# Mutating a nanobody against the Vsr endonuclease

The target is Vsr from Pseudomonadota, a DNA repair endonuclease that nicks DNA at T:G mismatches.

Target sequence: MADTVSKETRSRIMAAVRGRNTQPELSLRSYLHRAGFRYRLHDKKLPGRPDLVFPKYGAVIFVNGCFWHGHDCTRFSWPKTREAFWCEKILGNKNRDARNHMELLLAGWRVAIVWGCSLQGKTSLGIDTVASECVRWLGSTEQTLSIFGSGTRAGGR

The binder is a 118-residue nanobody, starting from: QVQLVEYGGGSVQAGGYLRLSCVASGSVYGIDLMGWYRQAPGKERELVASIASDGSTGYADSVKGRFTISRDNAKNTVYLQMNSLKPEDTAVYYCAALEHSRPLLLYWGQGTQVTVSS

The predicted pose of the binder on its target:
Amino acid sequence: MADTVSKETRSRIMAAVRGRNTQPELSLRSYLHRAGFRYRLHDKKLPGRPDLVFPKYGAVIFVNGCFWHGHDCTRFSWPKTREAFWCEKILGNKNRDARNHMELLLAGWRVAIVWGCSLQGKTSLGIDTVASECVRWLGSTEQTLSIFGSGTRAGGR
Amino acid sequence: QVQLVEYGGGSVQAGGYLRLSCVASGSVYGIDLMGWYRQAPGKERELVASIASDGSTGYADSVKGRFTISRDNAKNTVYLQMNSLKPEDTAVYYCAALEHSRPLLLYWGQGTQVTVSS
Repeated sequence: MADTVSKETRSRIMAAVRGRNTQPELSLRSYLHRAGFRYRLHDKKLPGRPDLVFPKYGAVIFVNGCFWHGHDCTRFSWPKTREAFWCEKILGNKNRDARNHMELLLAGWRVAIVWGCSLQGKTSLGIDTVASECVRWLGSTEQTLSIFGSGTRAGGR
Repeated sequence: QVQLVEYGGGSVQAGGYLRLSCVASGSVYGIDLMGWYRQAPGKERELVASIASDGSTGYADSVKGRFTISRDNAKNTVYLQMNSLKPEDTAVYYCAALEHSRPLLLYWGQGTQVTVSS
């Protein structure tokens, strides 16, 4: 049987990363609202229930925790053995995320991902920097955006 | 800078089979997901099957048990084995690839016609 420590640890991880209205998400929402943007939250009709939906801009923003969504960054490491359940869940989430985002893009939505490493910890860019980039992107014609923390870059060595 | 090329479309009678392939070239190292979408006349484009770089798969309910997606990492090629084909499977099939983590970029192939006659 799974030991009690393992179940408690699993429960805390799931509550922390699955909870809507996380502190980073709330900070971003507040900034965007003060900047004059209006949005819908967690629209159940859209693939992946995007955290923020901006119909005026044809855009959605996901605020993703790096652990739960398997982001390749310094805040993420694959769980060890005894954590096979977590590895299977994280891999499933990555595949589901990609499929949901592909569906949104196909339907004409613009899609942004704000990774937790950009808002928390030593890799944080700070809320002002992240929110300003979201504002720039919302006002642009770019179809996609991915904001991640300092010291990690796509395709870089 | 990813290019996707589909192969294997064609016409077949109901109950038959086809195997589609999609070859990715260019800057393929960042691709997290490849898959197949299809669009029948008068319908919205829909996911058929997807496969992540680690081999994990997903399928639309309408094709489970009949279609199998697989990947050859050495060739950067994704396959769709389509068995027990039905007229409802008639569509243009598109290969898609997604760079997901850094950056978020979506690539499409040109599409290949699959026609299943009764």

The site centres on a helical stretch of the target from L91 to L106, with neighbouring strands (V111, I113, T144, S146) and loops (H71, D72, F148). Both chains are numbered sequentially, with no antibody scheme. Every structure and binding effect described here is computed, not measured. Each candidate is made from the current lead, initially the starting design, and compared with it.

## Candidate 1

The predicted interaction of the variant with L to Y at position 33 and Y to I at position 59 loses strength against the current lead. Binder L33, in CDR1, rests against target A98, R99 and M102, while binder Y59, in CDR2, has no steady contact. The variant cannot be placed reliably, and this pair alone does not show which mutation is responsible. Neither is kept.

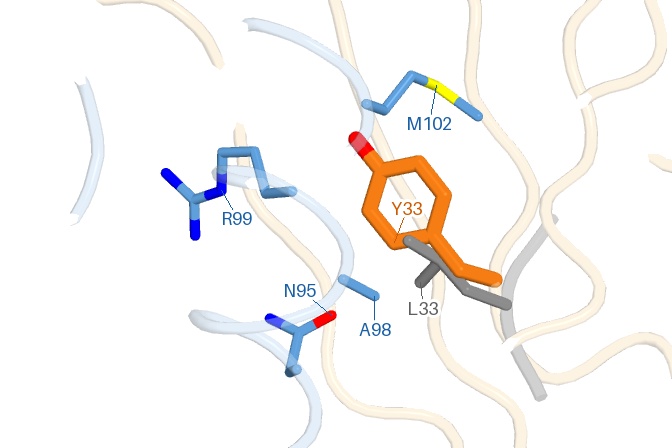
L to Y at position 33, with the old side chain gray, the new one orange, and target N95, A98, R99 and M102 blue. Dashes in these pictures mark polar contacts in a single prediction; the text follows the consensus of the predictions, so the two can differ.

## Candidate 2

Predicted affinity for the variant with L to H at position 104 goes down. In CDR3, binder L104 lies against target V111, I113 and T144 and makes a backbone hydrogen bond to T144. The variant's pose is uncertain, but a polar ring plausibly suits this largely hydrophobic patch less well. Leucine stays.

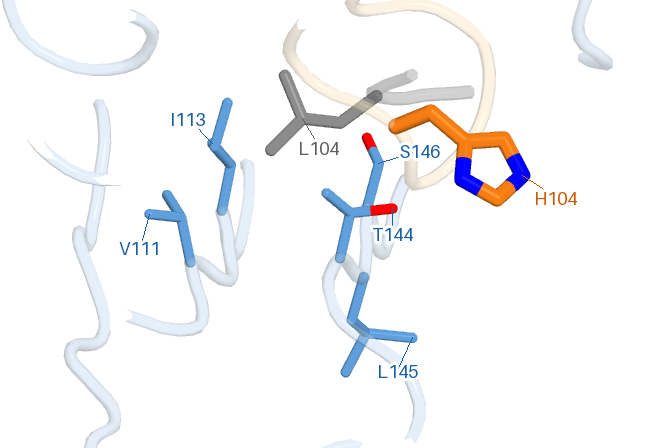
L to H at position 104, laid onto the earlier pose beside target V111, I113 and T144.

## Candidate 3

The computed outcome of L to W at position 33 with H to V at position 100 is a large loss of binding. Binder H100, in CDR3, touches target D97, A98, H101 and I113 and hydrogen-bonds to H101. No dependable complex emerges. Tryptophan may crowd the helix, and valine cannot make the side-chain bond, but the effects are not separated. Both are dropped.

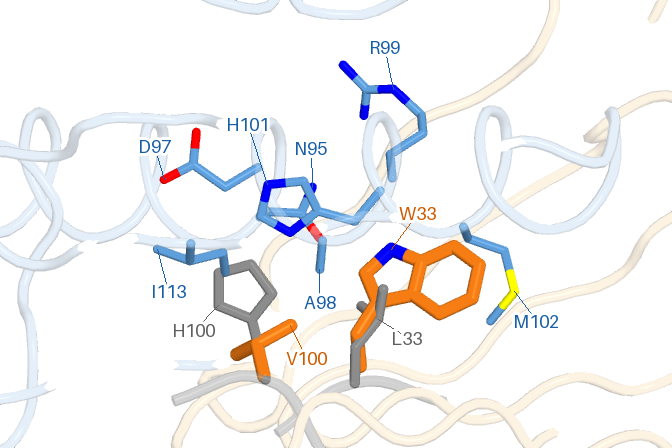
L to W at position 33 and H to V at position 100, near target A98, R99, H101 and M102.

## Candidate 4

Modelled affinity following R to P at position 102 turns out lower. Binder R102, in CDR3, forms a salt bridge with target D72, hydrogen-bonds to the backbones of D72 and R153, and leans on F148 and T152. The new contacts are unresolved, though proline lacks arginine's reach and charge and may distort the loop. Arginine stays.

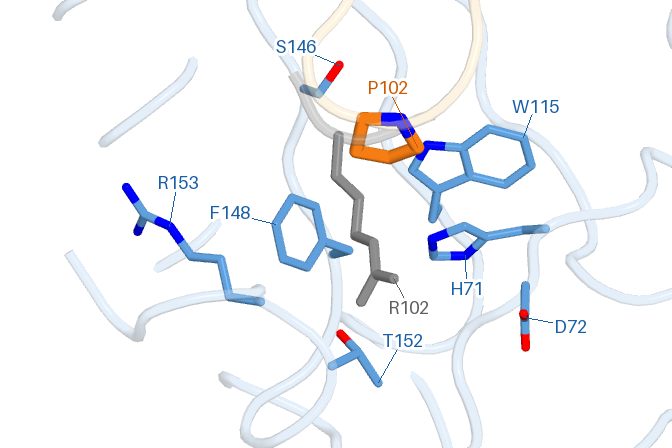
R to P at position 102, with target D72, F148, T152 and R153.

## Candidate 5

Flagging D to F at position 54 with R to E at position 102: predicted to be far looser than the current lead. Binder D54, in CDR2, only grazes target L91. The model settles on no clear pose. Glutamate in place of binder R102 could repel target D72, although the phenylalanine may contribute too. The lead stands.

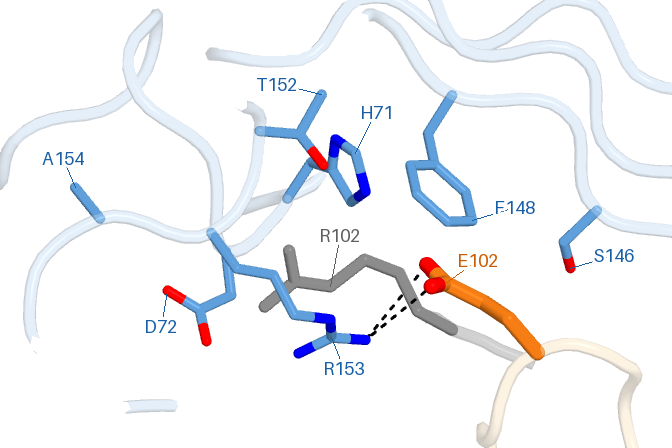
R to E at position 102, with target H71, D72, F148 and R153.

## Candidate 6

The modelled interaction with L to D at position 33 and S to T at position 50 loses much of its strength. Binder S50, in CDR2, just brushes target R99, and the variant has no trustworthy placement. Burying a charge where leucine meets target A98 and M102 is a likely cost, but the threonine's share is unknown. Both are discarded.

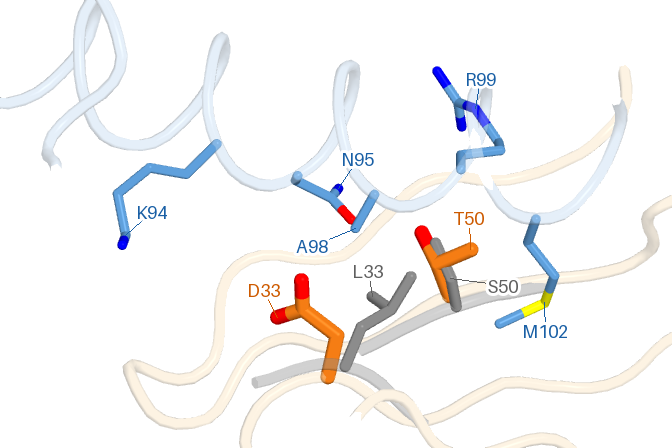
L to D at position 33 and S to T at position 50, laid onto the earlier pose near target A98, R99 and M102.

## Candidate 7

Predicted affinity for L to Y at position 33, now alone, goes down. Again the complex is poorly defined. Tyrosine is enough to cause a loss without the mutation at position 59, suggesting that the surface around target A98, R99 and M102 prefers a smaller aliphatic side chain. Leucine is retained.

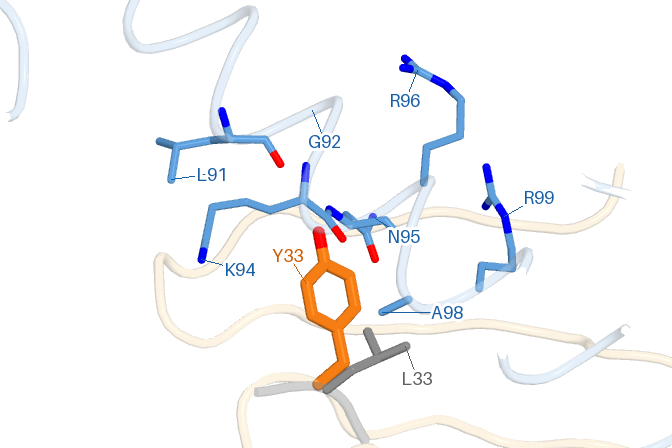
L to Y at position 33, laid onto the earlier pose beside target N95, A98 and R99.

## Candidate 8

The predicted outcome of S to D at position 56 with P to R at position 103 is a gain in binding. In CDR2, binder S56 scarcely reaches target N95, whereas D56 makes a salt bridge and a backbone hydrogen bond with target R99. In CDR3, binder P103 has no stable contact, and R103 sits near the like-charged target R157.

The backbone bond to target S146 passes from binder S101 to R102, and binder R45 leaves target L106. The aspartate looks the likelier benefit, but neither mutation is isolated. Both enter the current lead.

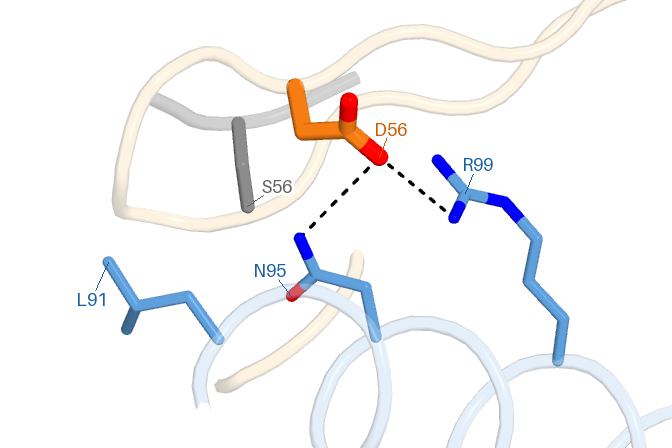
S to D at position 56, with target L91, N95 and R99.

## Candidate 9

Computed affinity following H to I at position 100 turns out higher. Isoleucine keeps the packing against target A98 and H101 while giving up the D97 contact and the hydrogen bond to H101. No added contact explains the gain; perhaps a nonpolar side chain is cheaper to bury against this part of the helix. This becomes the current lead.

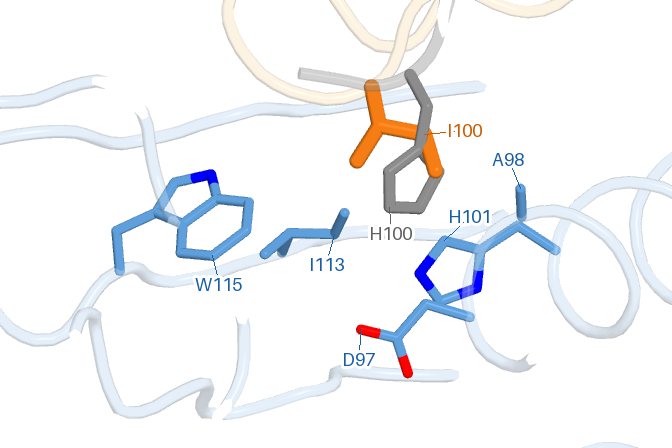
H to I at position 100, with target D97, A98, H101 and I113.

## Candidate 10

Flagging D to Y at position 56: expected to be looser than the current lead. Binder D56 here hydrogen-bonds to target N95 as well as pairing with R99. Tyrosine instead lies on target R99 and M102 and hydrogen-bonds to E103, and the pose shifts.

Binder L47 gains target L105 and L106, and binder S50 trades its bond to target R99 for contact with M102. Meanwhile, binder L33 loses target R99 and binder Y37 loses target L106. The new packing apparently fails to repay these losses, and aspartate stays.

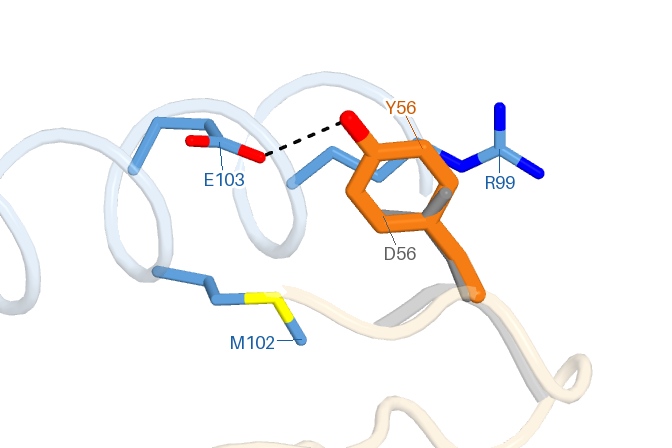
D to Y at position 56, with the old binder laid onto the new pose beside target R99, M102 and E103.

## Candidate 11

The computed interaction of the variant with D to I at position 54 loses strength. Both side chains touch target L91, but only aspartate hydrogen-bonds to target N95. Leaving that amide without its partner probably accounts for the loss. The lead is unchanged.

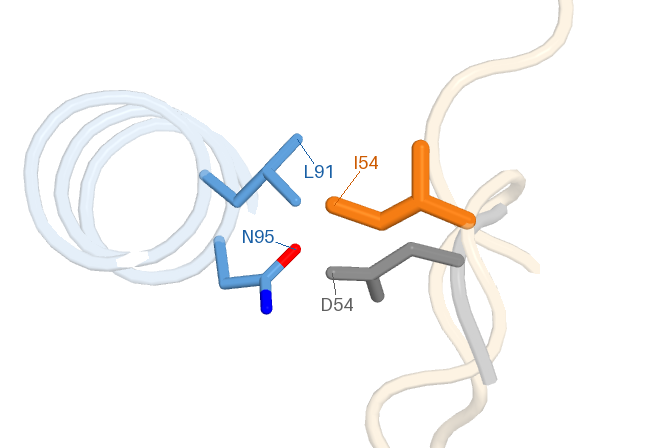
D to I at position 54, with target L91 and N95.

## Candidate 12

Predicted affinity for S to D at position 101 stays about the same. Binder S101, in CDR3, only skims the target around H71, D72 and W115. Aspartate sits against target H71 and D72, with a backbone hydrogen bond to H71 and a salt bridge to K94. Repulsion from target D72 may cancel those gains. Serine remains.

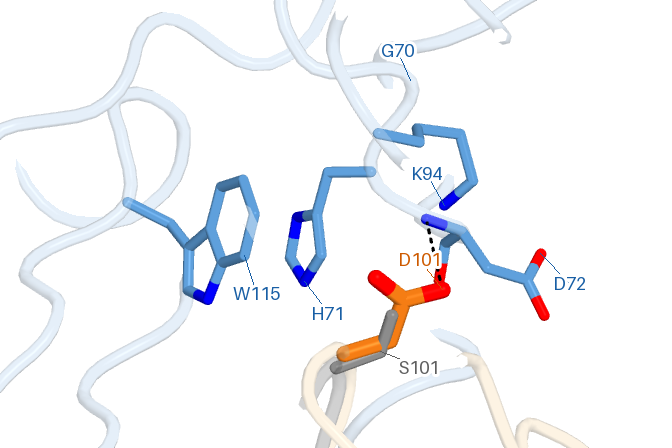
S to D at position 101, with target H71, D72 and K94.

## Candidate 13

The modelled outcome of D to P at position 56 is a large loss of binding. No credible pose is found. Proline removes the carboxylate from a residue that engages target N95 and R99, and its ring may also bend CDR2 out of shape. It is not carried forward.

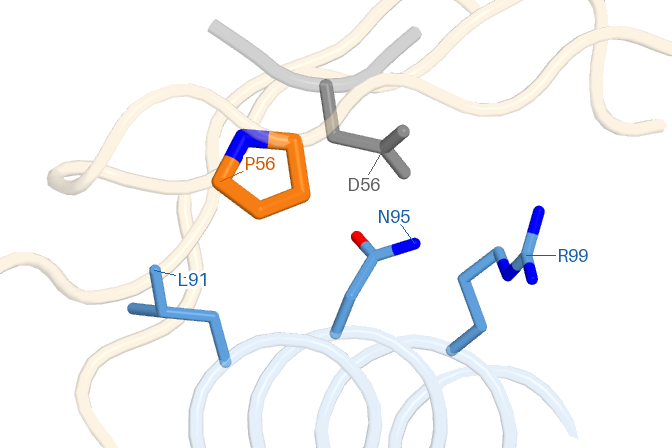
D to P at position 56, with target L91, N95 and R99.

## Candidate 14

Expected affinity following L to I at position 106 is essentially unchanged. Either isomer at this CDR3 position covers target M102 and L105, so the patch seems tolerant of different branching. Binder R102 loses its backbone bond to target S146 without evident net cost. The lead keeps leucine.

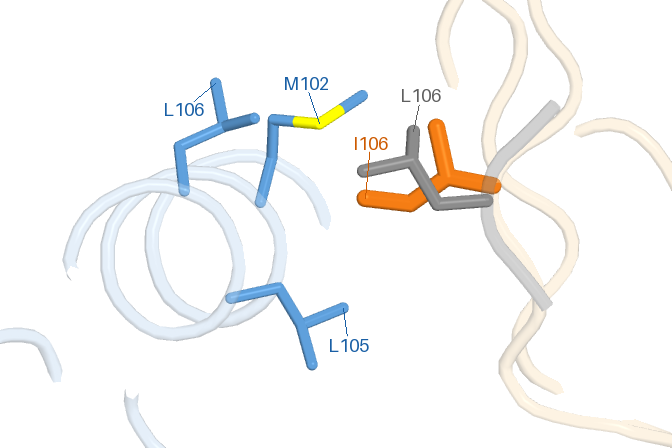
L to I at binder position 106, with target M102, L105 and L106.

## Candidate 15

Flagging S to R at position 50 with S to T at position 101: predicted to be much looser. In the current lead, binder S50 hydrogen-bonds to target R99. The variant's binding geometry is unclear. Arginine would bring bulk and positive charge beside that target arginine, a plausible penalty, though threonine cannot be cleared. Neither is adopted.

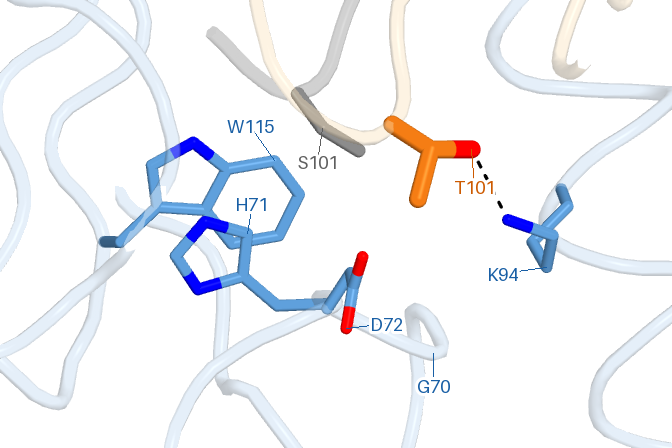
S to T at position 101, with target H71, D72, K94 and W115.

## Candidate 16

The predicted interaction of the variant with L to F at position 104 gains strength over the current lead. Phenylalanine preserves the contacts with target V111, I113 and T144, including the backbone bond, and also reaches target H101. Given histidine's earlier loss here, the benefit seems to come from a larger hydrophobic surface and not simply from a ring. The mutation joins the lead.

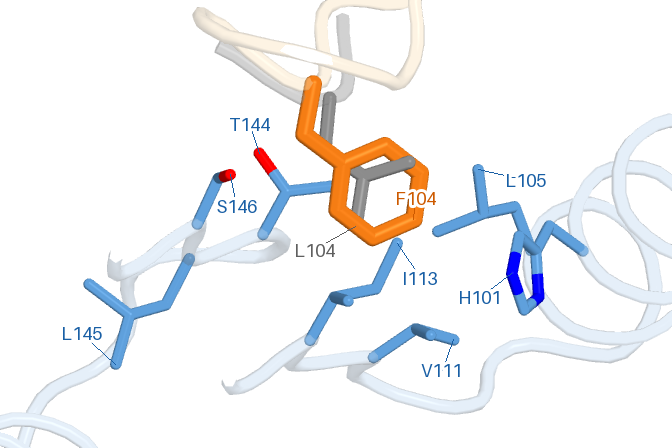
L to F at position 104, with target H101, V111, I113 and T144.

## Candidate 17

Computed affinity for D to N at position 54 with G to D at position 58 stays about level. Binder N54 touches target L91 but lacks the aspartate's bond to N95. Also in CDR2, binder D58 rests on target R99, which glycine hardly reaches. Binder D56 loses its salt bridge to target R99 but bonds to N95, and binder F104 picks up target A112. These exchanges appear to balance, and the lead stands.

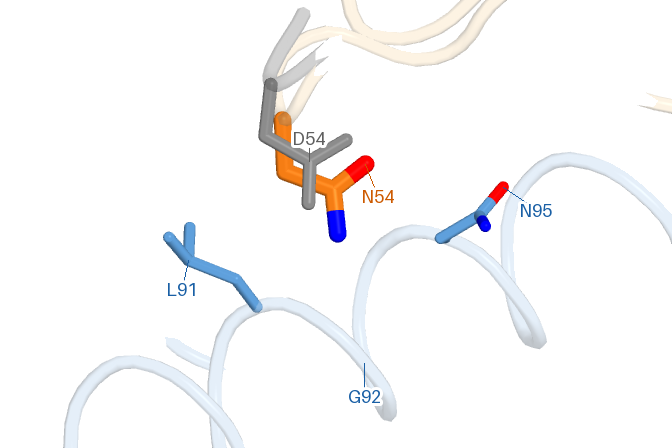
D to N at position 54, with target L91, G92 and N95.

## Candidate 18

The predicted outcome of D to N at position 54 alone is no real change in binding. Here asparagine keeps the hydrogen bond to target N95 and adds contact with L91. The salt bridge from binder D56 to target R99 disappears, while one forms from binder R102 to target D72. Polarity seems to matter more than charge at position 54. Aspartate is kept.

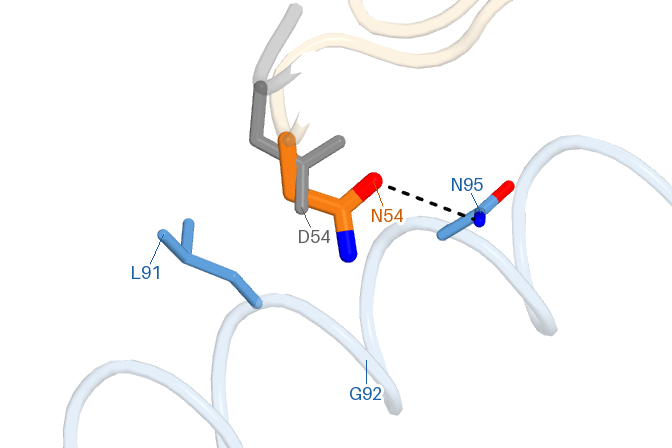
D to N at position 54, beside target L91, G92 and N95.

## The final design

The best design is candidate 16, with a confidently modelled interface and far better predicted binding than the start. It carries S to D at position 56, H to I at position 100, P to R at position 103 and L to F at position 104.

Final sequence: QVQLVEYGGGSVQAGGYLRLSCVASGSVYGIDLMGWYRQAPGKERELVASIASDGDTGYADSVKGRFTISRDNAKNTVYLQMNSLKPEDTAVYYCAALEISRRFLLYWGQGTQVTVSS

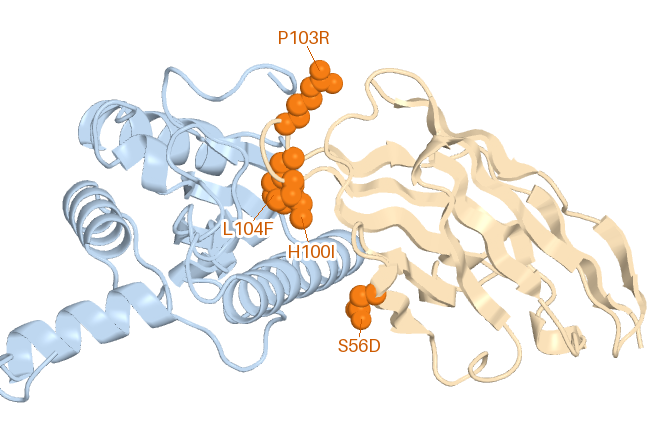
The whole final complex, with the target pale blue, the binder pale orange and side chains that differ from the start as orange spheres.

## What this target wants

The predictions favor hydrophobic cover along the target helix. Binder L33, L98 and I100 gather around target A98, while binder L106 and framework residues Y37 and W108 cover the patch formed by target M102, L105 and L106. Aliphatic side chains suit binder positions 33, 100 and 106. Position 104 does best with phenylalanine, which spans the target's helix and strands while keeping a backbone bond to T144.

Around this core, the predictions favor polar partners. For target N95 and R99, these are a small serine at binder position 50, aspartate or asparagine at 54, and aspartate at 56. Arginine at binder position 102 is preferred near target D72, although its salt bridge comes and goes. The value of binder R103 alone is untested.

The models disfavor tyrosine at binder position 33 or 56, isoleucine at 54, histidine at 104, and proline at 56 or 102. Tryptophan or aspartate at 33, arginine at 50 and glutamate at 102 also look risky, though each appears only alongside another mutation. Extra contacts alone do not ensure a predicted gain, particularly when they bring like charges together or displace existing bonds.